# A nanobody on the strands of a type 1 fimbrial protein

A lone histidine sits in a loop at the edge of this site, offering an aromatic ring on a surface rich in serine, threonine and asparagine, with a few leucine and valine side chains among them. It belongs to a type 1 fimbrial protein from *Atlantibacter subterranea*, and the binder is a nanobody of 121 residues. Nothing here has been tested at the bench: all structures and all effects on binding are computed predictions.

Target sequence: MEINIRGNIMKKALMAVAVSAMFATGASLADTNTPATLSITGTVTDSTIPVACGVSLNTASVNLTGMVSSMKNQGQNVSGGTLVSMNVTGGAQCDQLVNNYGLAYKFVGTPDNADGTVLANTATGDTAAAGVGVGVFSVTGSAYSLGAHHNAKDTHGFSLALVKLNGQTATAGNVQSTLTVQLDRL

Starting nanobody: QVQLVESGGGLVQAGGSLRLSCAASGRIDNIIFSGWFRQAPGKEREFVAVVYANSGGTDYAHSVKGRFTISRDNAKNTVYLQMNSLKPEDTAVYYCAVAILRPNGQNYYYWGQGTQVTVSS

In silico complex, binder last:
């Protein structure tokens, strides 16, 4: 399953109107909101799964925001991320595989250019945030690494949050990213 | 204007049980989960338990797993937290939460006012 993540409110016209209103709030702040839109799409049938077992997500996209000053680093746990629920589809045979620990979710996407454990920001141009990626977490906030297996019997959702990339200076700007939720036969 | 109202808190001795209820005053569309969070004095609000709308699956904080059970009665639009084997460290204000995904892709949380749970030794 491929999930597209897109930045929220990327249009300069709307930001220009908001910036004009925010001029009265002291634009000297070093820490501004980093808006992000993440598209999380769908159902991807892994070719190693023998029938139409798939992944259902409650949404095709999410929008994240974060402030550089309060943002955690990749590798740290983050509570309060944006939650996405997921479940396996495909009927009774797929339910039986889930119940027997035969299926696992795997989170994949373009890895960051620091530790490679979170999603890269693929936004480009002079408004793109630097030194920021998208982390995938358990619903309780424990950090997940891309590519790790999570048994479908024990996993029902995940959370997403912006994180600072280790060894880099984070700057405010927009974020776009794509997350793919794969289903693997174990 | 949907409101979440918690009930069932109180004072209980260690080892005892309480059942919290959270009723919504109206219909909430696009629910991701319903659940409970808690905040002890001087600490940040922490996750306790959730039940997912789409799958019916549940997740628990490590500190409560095996002792607490979350459930939902869709006919009553109410979520419950059965708390067994209570410990003094479970003392906190417990907040009901319902998370939705709005059409613009942003999460929104409905929060209750909170109900006090005090566990004496």
């Amino acid at each position: 399953m491929e999930i597209n993540i897109r930045g929220n409110i990327m249009k300069k016209a709307l930001m220009a109107v908001a910036v004009s209103a925010m001029f009265a709030t002291g634009a000297s702040l070093a820490d501004t909101n980093t808006p992000a839109t993440l598209s999380i799409t769908g159902t991807v049938t892994d070719s190693t799964i023998p029938v139409a077992c798939g992944v259902s997500l409650n949404t095709a996209s999410v929008n994240l925001t974060g402030m550089v000053s309060s943002m955690k680093n990749q590798g740290q746990n983050v509570s309060g991320g944006t939650l996405v629920s997921m479940n396996v589809t495909g009927g009774a045979q797929c339910d039986q595989l889930v119940n027997n620990y035969g299926l696992a979710y795997k989170f994949v996407g373009t890895p960051d250019n620091a530790d490679g454990t979170v999603l890269a920001n693929t936004a480009t141009g002079d408004t793109a945030a630097a030194g920021v990626g998208v982390g995938v977490f358990s619903v309780t906030g424990s950090a997940y690494s891309l590519g790790a297996h999570h048994n479908a019997k024990d996993t029902h959702g995940f959370s997403l949050a912006l994180v600072k990339l280790n060894g880099q200076t984070a700057t405010a700007g927009n974020v776009q990213s794509t997350l793919t939720v794969q289903l693997d036969r174990l | 204007q949907v409101q979440l109202v918690e009930s069932g808190g109180g004072l209980v001795q260690a080892g005892g049980s309480l059942r919290l209820s959270c009723a919504a005053s109206g219909r909430i569309d696009n629910i991701i989960f319903s659940g409970w969070f808690r905040q002890a004095p001087g600490k940040e609000r922490e996750f306790v338990a959730v039940v997912y709308a789409n799958s019916g699956g549940t997740d628990y904080a490590h500190s409560v797993k095996g002792r607490f059970t979350i459930s939902r009665d869709n006919a009553k639009n109410t979520v419950y937290l059965q708390m067994n084997s209570l410990k003094p460290e479970d003392t906190a204000v417990y907040y009901c939460a319902v998370a939705i995904l709005r059409p613009n892709g942003q999460n929104y949380y409905y929060w209750g006012q909170g109900t006090q749970v005090t566990v004496s030794s």

Residues are numbered sequentially along each chain, without an antibody numbering scheme. At the start, the binder's CDR2 covers the histidine, target His156, while CDR1 touches target Asn58 and Leu83, and CDR3 reaches target Thr59 and Asn63. Every mutation is in the binder. Each variant is made from and compared with the reference, the highest-ranking design up to that point, and its mutations are kept only if it ranks higher.

## The rim of the site

The variant Thr58→His + Gly105→Ile ranks lower than the starting design. In the reference, binder Thr58 in CDR2 grazes target His156, and binder Gly105 in CDR3 grazes target Ser61 and Val62. Both replacements add bulk, but the variant cannot be placed reliably on the target, and neither can be singled out.

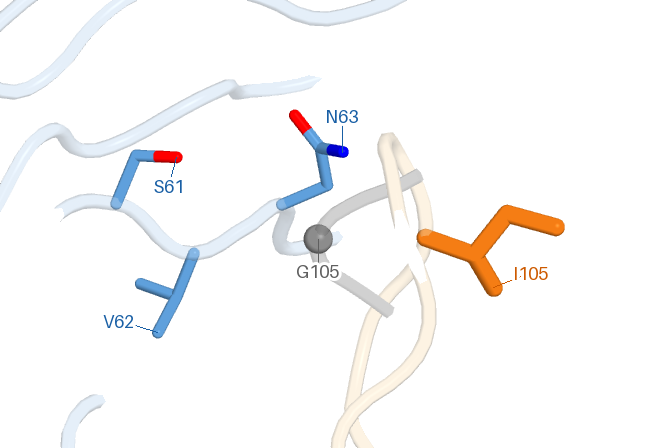
Gly105→Ile, overlaid on the reference pose near target Ser61, Val62 and Asn63, with the old side chain gray, the new one orange and target residues blue. Only one of the repeated predictions is pictured each time, with dashes for its possible hydrogen bonds; only those that persist from model to model count as bonds in the text.

With Ser55→Thr + Tyr109→His, predicted binding is reduced. Binder Ser55 lies at the fringe of target Asn87 and His156, and binder Tyr109 at the fringe of target Gly81 and Leu83. Such light contacts do not explain why the binding mode becomes uncertain.

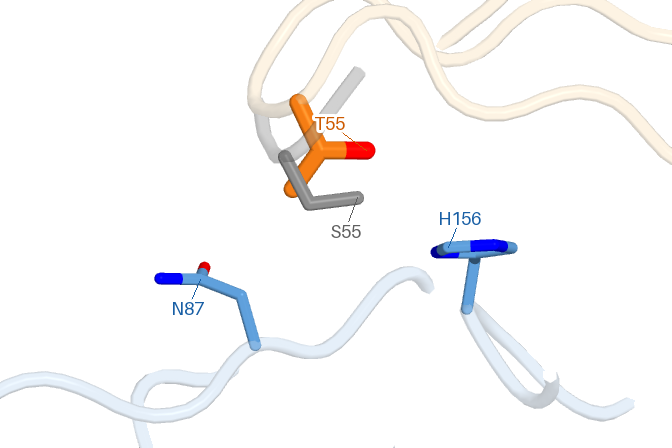
Ser55→Thr beside target Asn87 and His156.

Asp59→Ile + Leu101→Arg is predicted to be damaging. Binder Asp59 rests against target Val139, and binder Leu101 against target Thr59. Isoleucine might seem a natural partner for valine, but it arrives with a long, charged arginine in place of a nonpolar contact, and no dependable complex emerges.

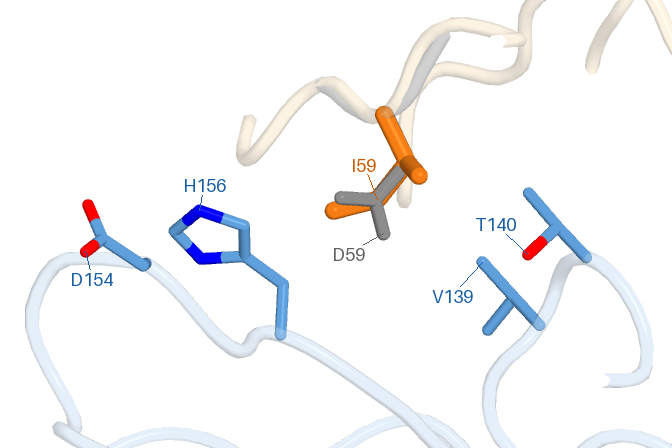
Asp59→Ile, overlaid on the reference pose near target Val139, Thr140, Asp154 and His156.

## The CDR2 ring and the tip of CDR3

Tyr52→Asp + Asn104→Phe ranks lower. The ring of binder Tyr52 lies across target Ser85, His156 and Gly157, while binder Asn104 only brushes target Asn63. The variant has no well-defined position. A short carboxylate probably cannot cover what the ring covers, though the phenylalanine may also contribute.

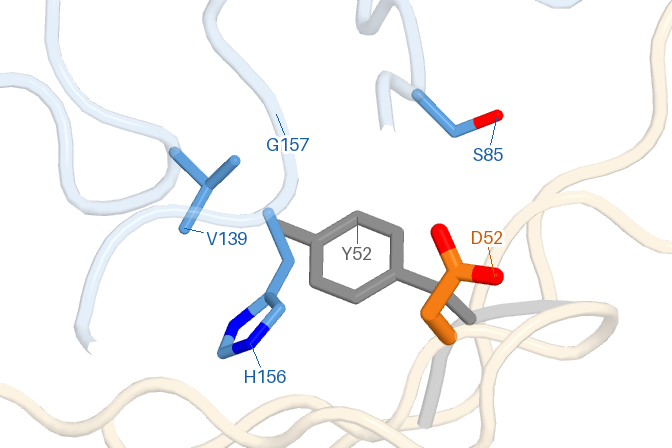
Tyr52→Asp among target Ser85, Val139, His156 and Gly157.

Asn104→Asp + Gly105→Leu ranks far higher and becomes the reference. Where glycine made only glancing contact, binder Leu105 settles against target Ser61, Val62 and Asn63 and forms a main-chain to main-chain hydrogen bond with Asn63. Binder Asp104, replacing a loosely touching asparagine, also bonds to target Asn63 through its backbone. Elsewhere, binder Ser55 gains contact with target Asn87 and binder Asn107 with target Leu83, while binder Ile32 leaves target Asn58.

The loop appears to fasten onto the target strand, with leucine supplying surface and less backbone freedom than glycine. The two mutations share the credit. Isoleucine at 105 ranked lower earlier, perhaps because it branches closer to the backbone, or because of its partner mutation.

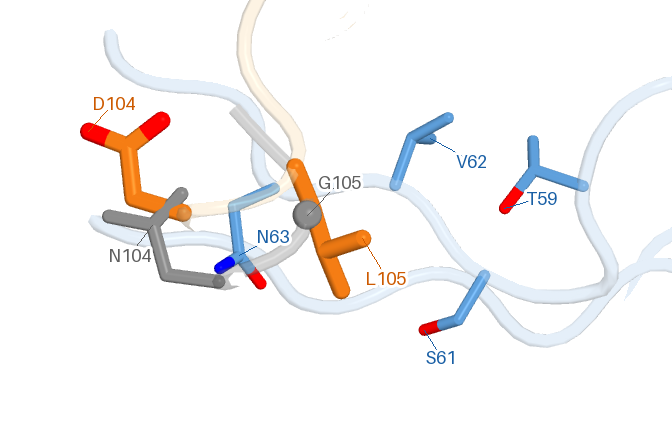
Gly105→Leu + Asn104→Asp alongside target Thr59, Ser61, Val62 and Asn63.

## CDR1 and CDR2 around target Leu83 and Ser85

Predicted binding is sharply reduced by Ile32→Phe + Ile100→Leu. Binder Ile32 now sits against target Leu83. The phenylalanine touches that residue along with target Ser85, Val139 and His156, but the nanobody adopts a different pose. Binder position 100 has no lasting target contact in either form. The ring may be intruding on the patch used by CDR2, so a wider reach for one residue need not mean a better interface.

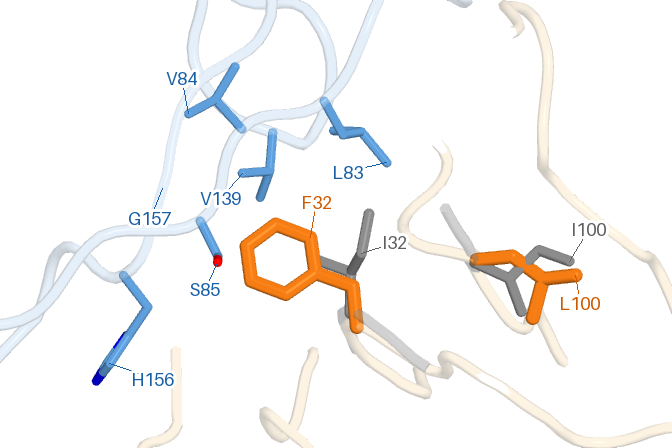
Ile32→Phe + Ile100→Leu near target Leu83, Ser85, Val139 and His156, with the earlier binder overlaid on the new pose.

Tyr52→Lys + Asn54→Asp is predicted to be strongly damaging. It removes the ring that meets target Ser85 and His156 and puts a charge at binder position 54, which skims target Asn58, Ser85 and Asn87. The pose is left unresolved, plausibly because these largely neutral neighbors do little to compensate new charges.

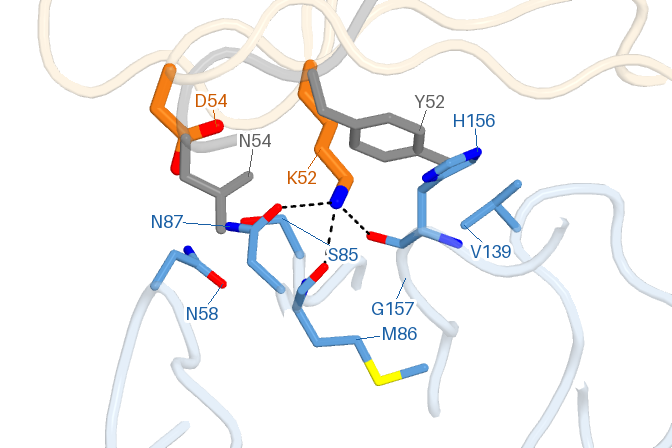
Tyr52→Lys + Asn54→Asp near target Asn58, Ser85, Asn87 and His156.

Phe33→Ile + Asn54→Ser is predicted to be advantageous, and both mutations enter the reference. Binder Ile33 keeps the contact that phenylalanine made with target Leu83. Binder Ser54 stays lightly in touch with target Ser85 and Asn87 but no longer reaches target Asn58. Smaller side chains may let the loops seat more comfortably, although the contacts reveal no clear cause and do not separate the mutations.

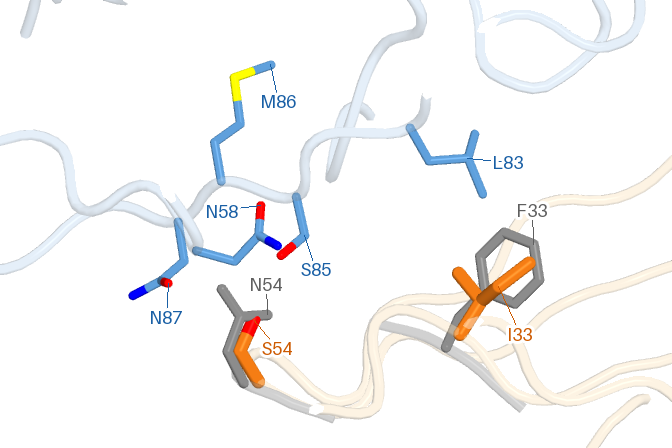
Asn54→Ser + Phe33→Ile near target Asn58, Leu83, Ser85 and Asn87.

## The flanks of target His156, Asn63 and Leu83

Gly57→Asp + Asp104→Asn ranks far lower. Binder Gly57 passes close to target His156, where a side chain may be hard to accommodate, and binder Asp104 makes the backbone bond to target Asn63. Asparagine could in principle make the same bond, yet the modelled complex loses definition.

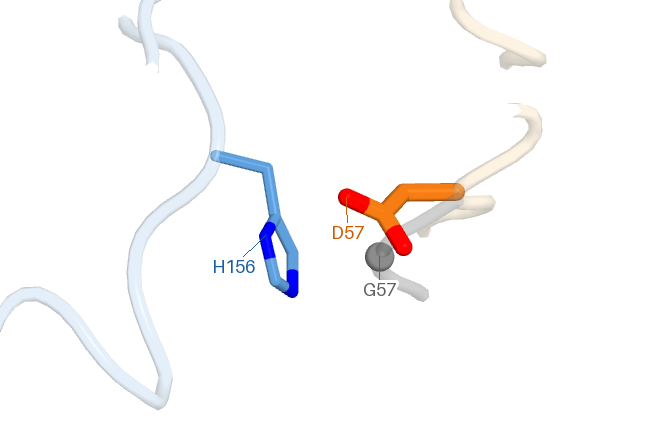
Gly57→Asp next to target His156.

For Asp104→Ser + Asn107→Glu, predicted binding is greatly reduced. Besides altering the residue bonded to target Asn63, the pair removes binder Asn107, which lies against target Thr82 and Leu83 and hydrogen-bonds to the Leu83 backbone. Glutamate is longer and cannot donate a side-chain hydrogen bond, which may be part of why no reliable placement is found.

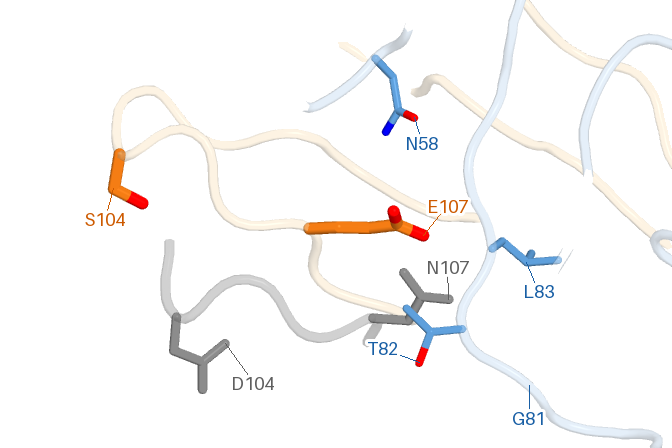
Asn107→Glu + Asp104→Ser, overlaid on the reference pose near target Asn58, Gly81, Thr82 and Leu83.

On its own, Ile32→Leu is predicted to be severely damaging. Binder Ile32 leans on target Leu83, and merely moving its branch point leaves the nanobody without a settled orientation. Since phenylalanine also ranked far lower, the position seems to need the β-branched shape of isoleucine, whether for the contact or for the conformation of CDR1.

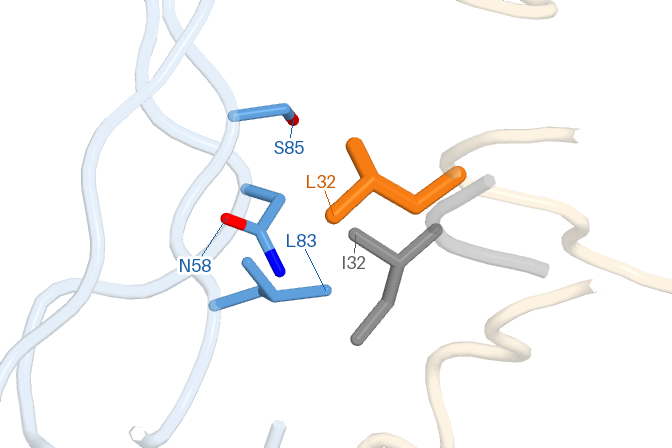
Ile32→Leu near target Asn58, Leu83 and Ser85.

The single mutation Tyr109→Asp ranks far lower. Binder Tyr109 makes only marginal contact with target Leu83, too little to account for the uncertain pose that follows. The tyrosine may support CDR3 itself, which would also fit the lower rank of the earlier histidine variant.

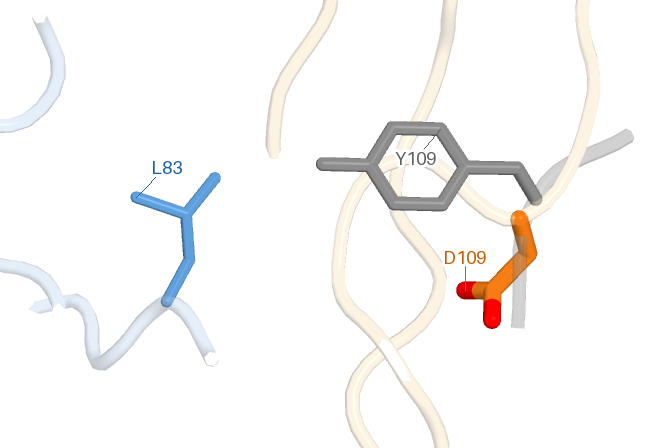
Tyr109→Asp near target Leu83.

Gly57→Arg + Asn107→Arg brings a steep reduction in predicted binding. One arginine replaces the glycine skirting target His156, and the other replaces the asparagine bonded to the backbone of target Leu83. No credible arrangement results. Both positions have now ranked poorly with either charge, suggesting limited room, though neither has been changed alone.

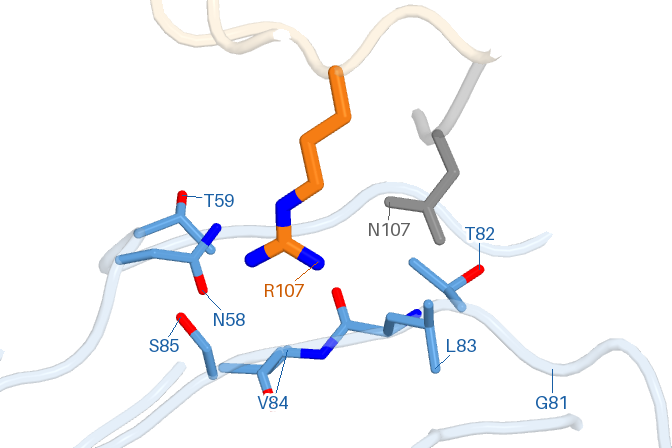
Asn107→Arg, overlaid on the reference pose near target Thr82, Leu83, Val84 and Ser85.

## The surface from target Leu83 to Gly157

Tyr52→Leu + Ser54→Phe ranks far below the reference. Leucine lacks the flat face that binder Tyr52 presents to target Ser85, His156 and Gly157, and phenylalanine brings a large ring where binder Ser54 just reaches target Ser85 and Asn87. Either could explain the poorly determined complex.

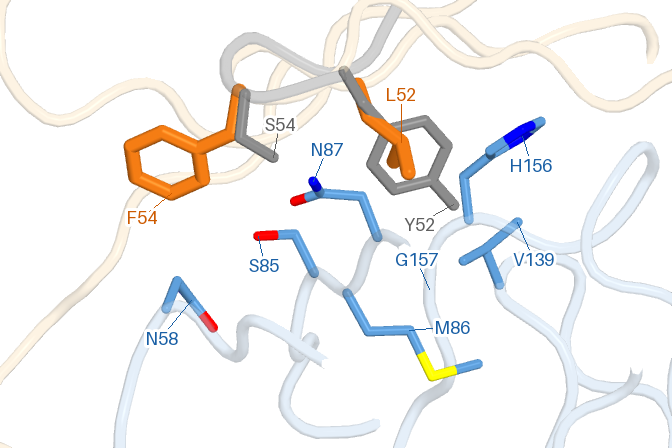
Tyr52→Leu + Ser54→Phe near target Ser85, Asn87, His156 and Gly157.

Tyr52→Lys + Asp104→Gln is predicted to be highly damaging. The pair disturbs both the ring against target His156 and the residue bonded to target Asn63, and the nanobody's position becomes doubtful. Lysine at 52 has now ranked far lower with different partners, which casts suspicion on it without clearing the glutamine.

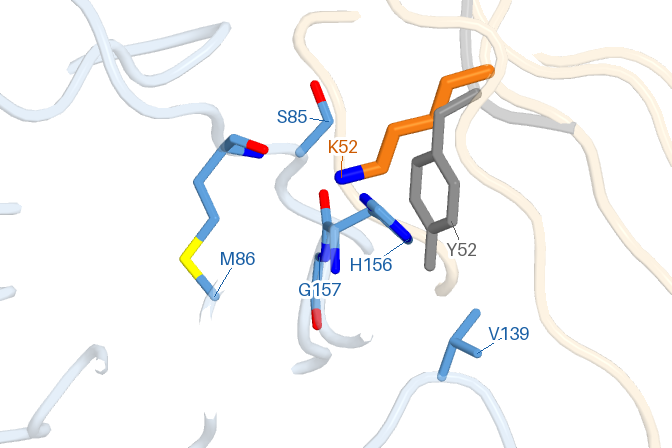
Tyr52→Lys, overlaid on the reference pose near target Ser85, Val139, His156 and Gly157.

Predicted binding is much reduced with Ile33→Arg + Asp104→Asn. Arginine places a charge where binder Ile33 meets nonpolar target Leu83, and the aspartate beside target Asn63 is again lost. No stable fit is predicted. Position 33 has accommodated phenylalanine and isoleucine, so it probably prefers a hydrophobic residue.

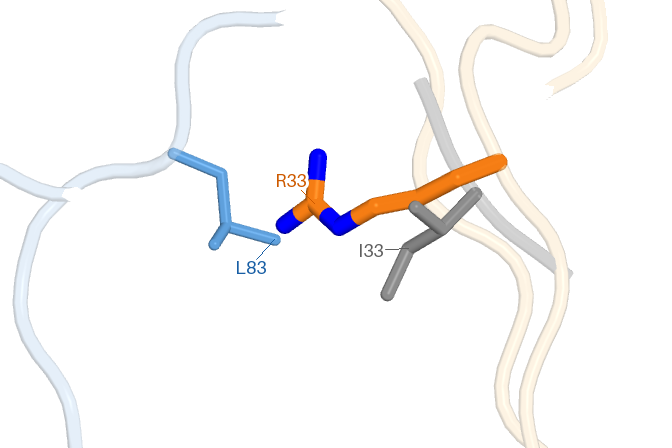
Ile33→Arg beside target Leu83.

The variant Tyr52→Leu + Ala99→Trp also ranks far lower. Binder Ala99 has no persistent contact with the target, so tryptophan there might crowd the nanobody's own loops, while leucine again withdraws the ring from target Ser85, His156 and Gly157. The binding geometry remains unclear.

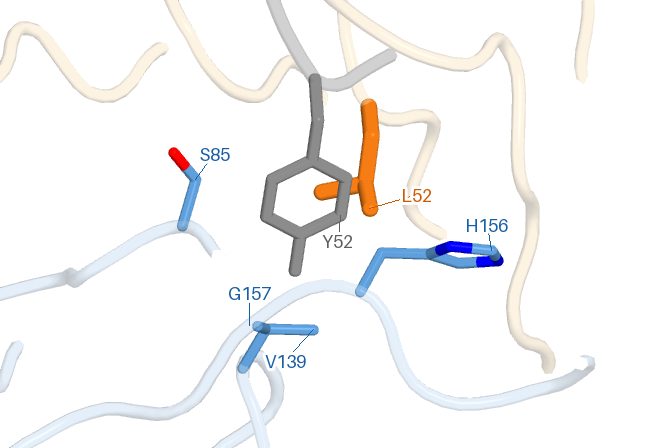
Tyr52→Leu among target Ser85, Val139, His156 and Gly157.

With Tyr52→Trp, predicted binding is improved, and the variant becomes the reference. The indole retains the tyrosine's contacts with target Ser85, His156 and Gly157 and extends to target Val139. Binder Phe47, in the framework, also gains contact with Val139, and binder Ser54 now hydrogen-bonds to target Ser85. The gain belongs to this mutation alone. A broad aromatic face seems to suit the patch, consistent with the lower ranks of all variants carrying aspartate, lysine or leucine here.

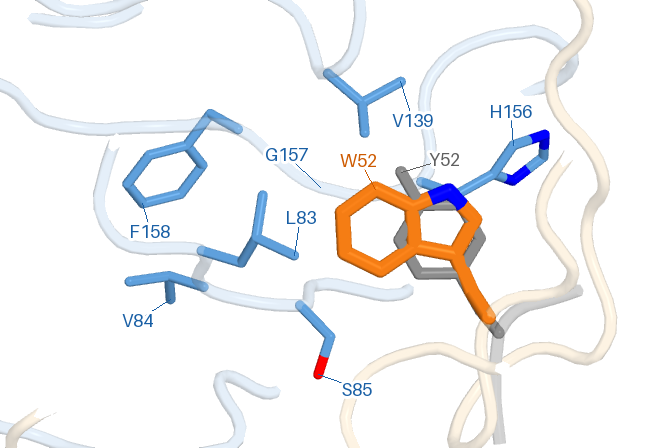
Tyr52→Trp among target Leu83, Ser85, Val139, His156 and Gly157.

## The interface as a whole

The best design carries Phe33→Ile + Tyr52→Trp + Asn54→Ser + Asn104→Asp + Gly105→Leu. It ranks far higher than the start, and its interface is predicted with confidence.

Final nanobody: QVQLVESGGGLVQAGGSLRLSCAASGRIDNIIISGWFRQAPGKEREFVAVVWASSGGTDYAHSVKGRFTISRDNAKNTVYLQMNSLKPEDTAVYYCAVAILRPDLQNYYYWGQGTQVTVSS

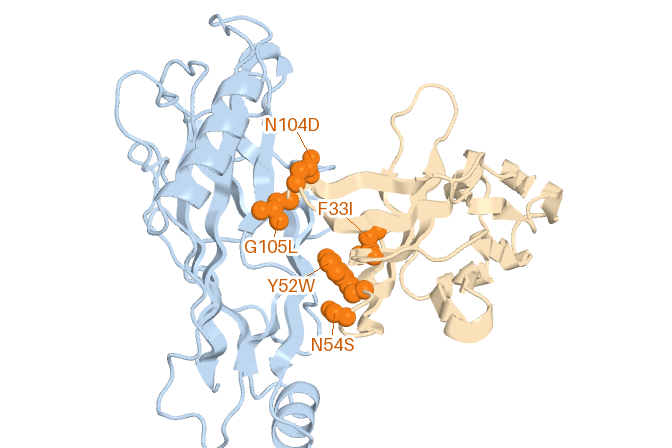
The whole final complex, with the target pale blue, the binder pale orange and side chains that differ from the start as orange spheres.

The predictions favor a binder that holds three neighboring areas. Over target Ser85, Val139, His156 and Gly157, they favor a large aromatic residue at binder position 52, tryptophan above tyrosine, with a small hydrogen-bonding serine at 54 and binder Phe47 and Asp59 against Val139. Around target Leu83, they favor isoleucine at binder positions 32 and 33, and a neutral asparagine at 107 to bond with the target backbone. Along target Ser61 to Asn63, they favor binder Asp104 and Leu105 together, making backbone hydrogen bonds, supported by binder Gln106 on Asn63 and binder Leu101 on target Thr59.

The clearest changes to avoid, each tried alone, are leucine at binder position 32 and aspartate at 109. Paired mutations also argue, less directly, against a nonaromatic residue at 52, new charges at 33, 54, 57 or 107, and replacing Asp104. On this mostly uncharged surface, the predictions favor close-fitting nonpolar side chains and backbone hydrogen bonds, and even a modest substitution can unsettle the fit.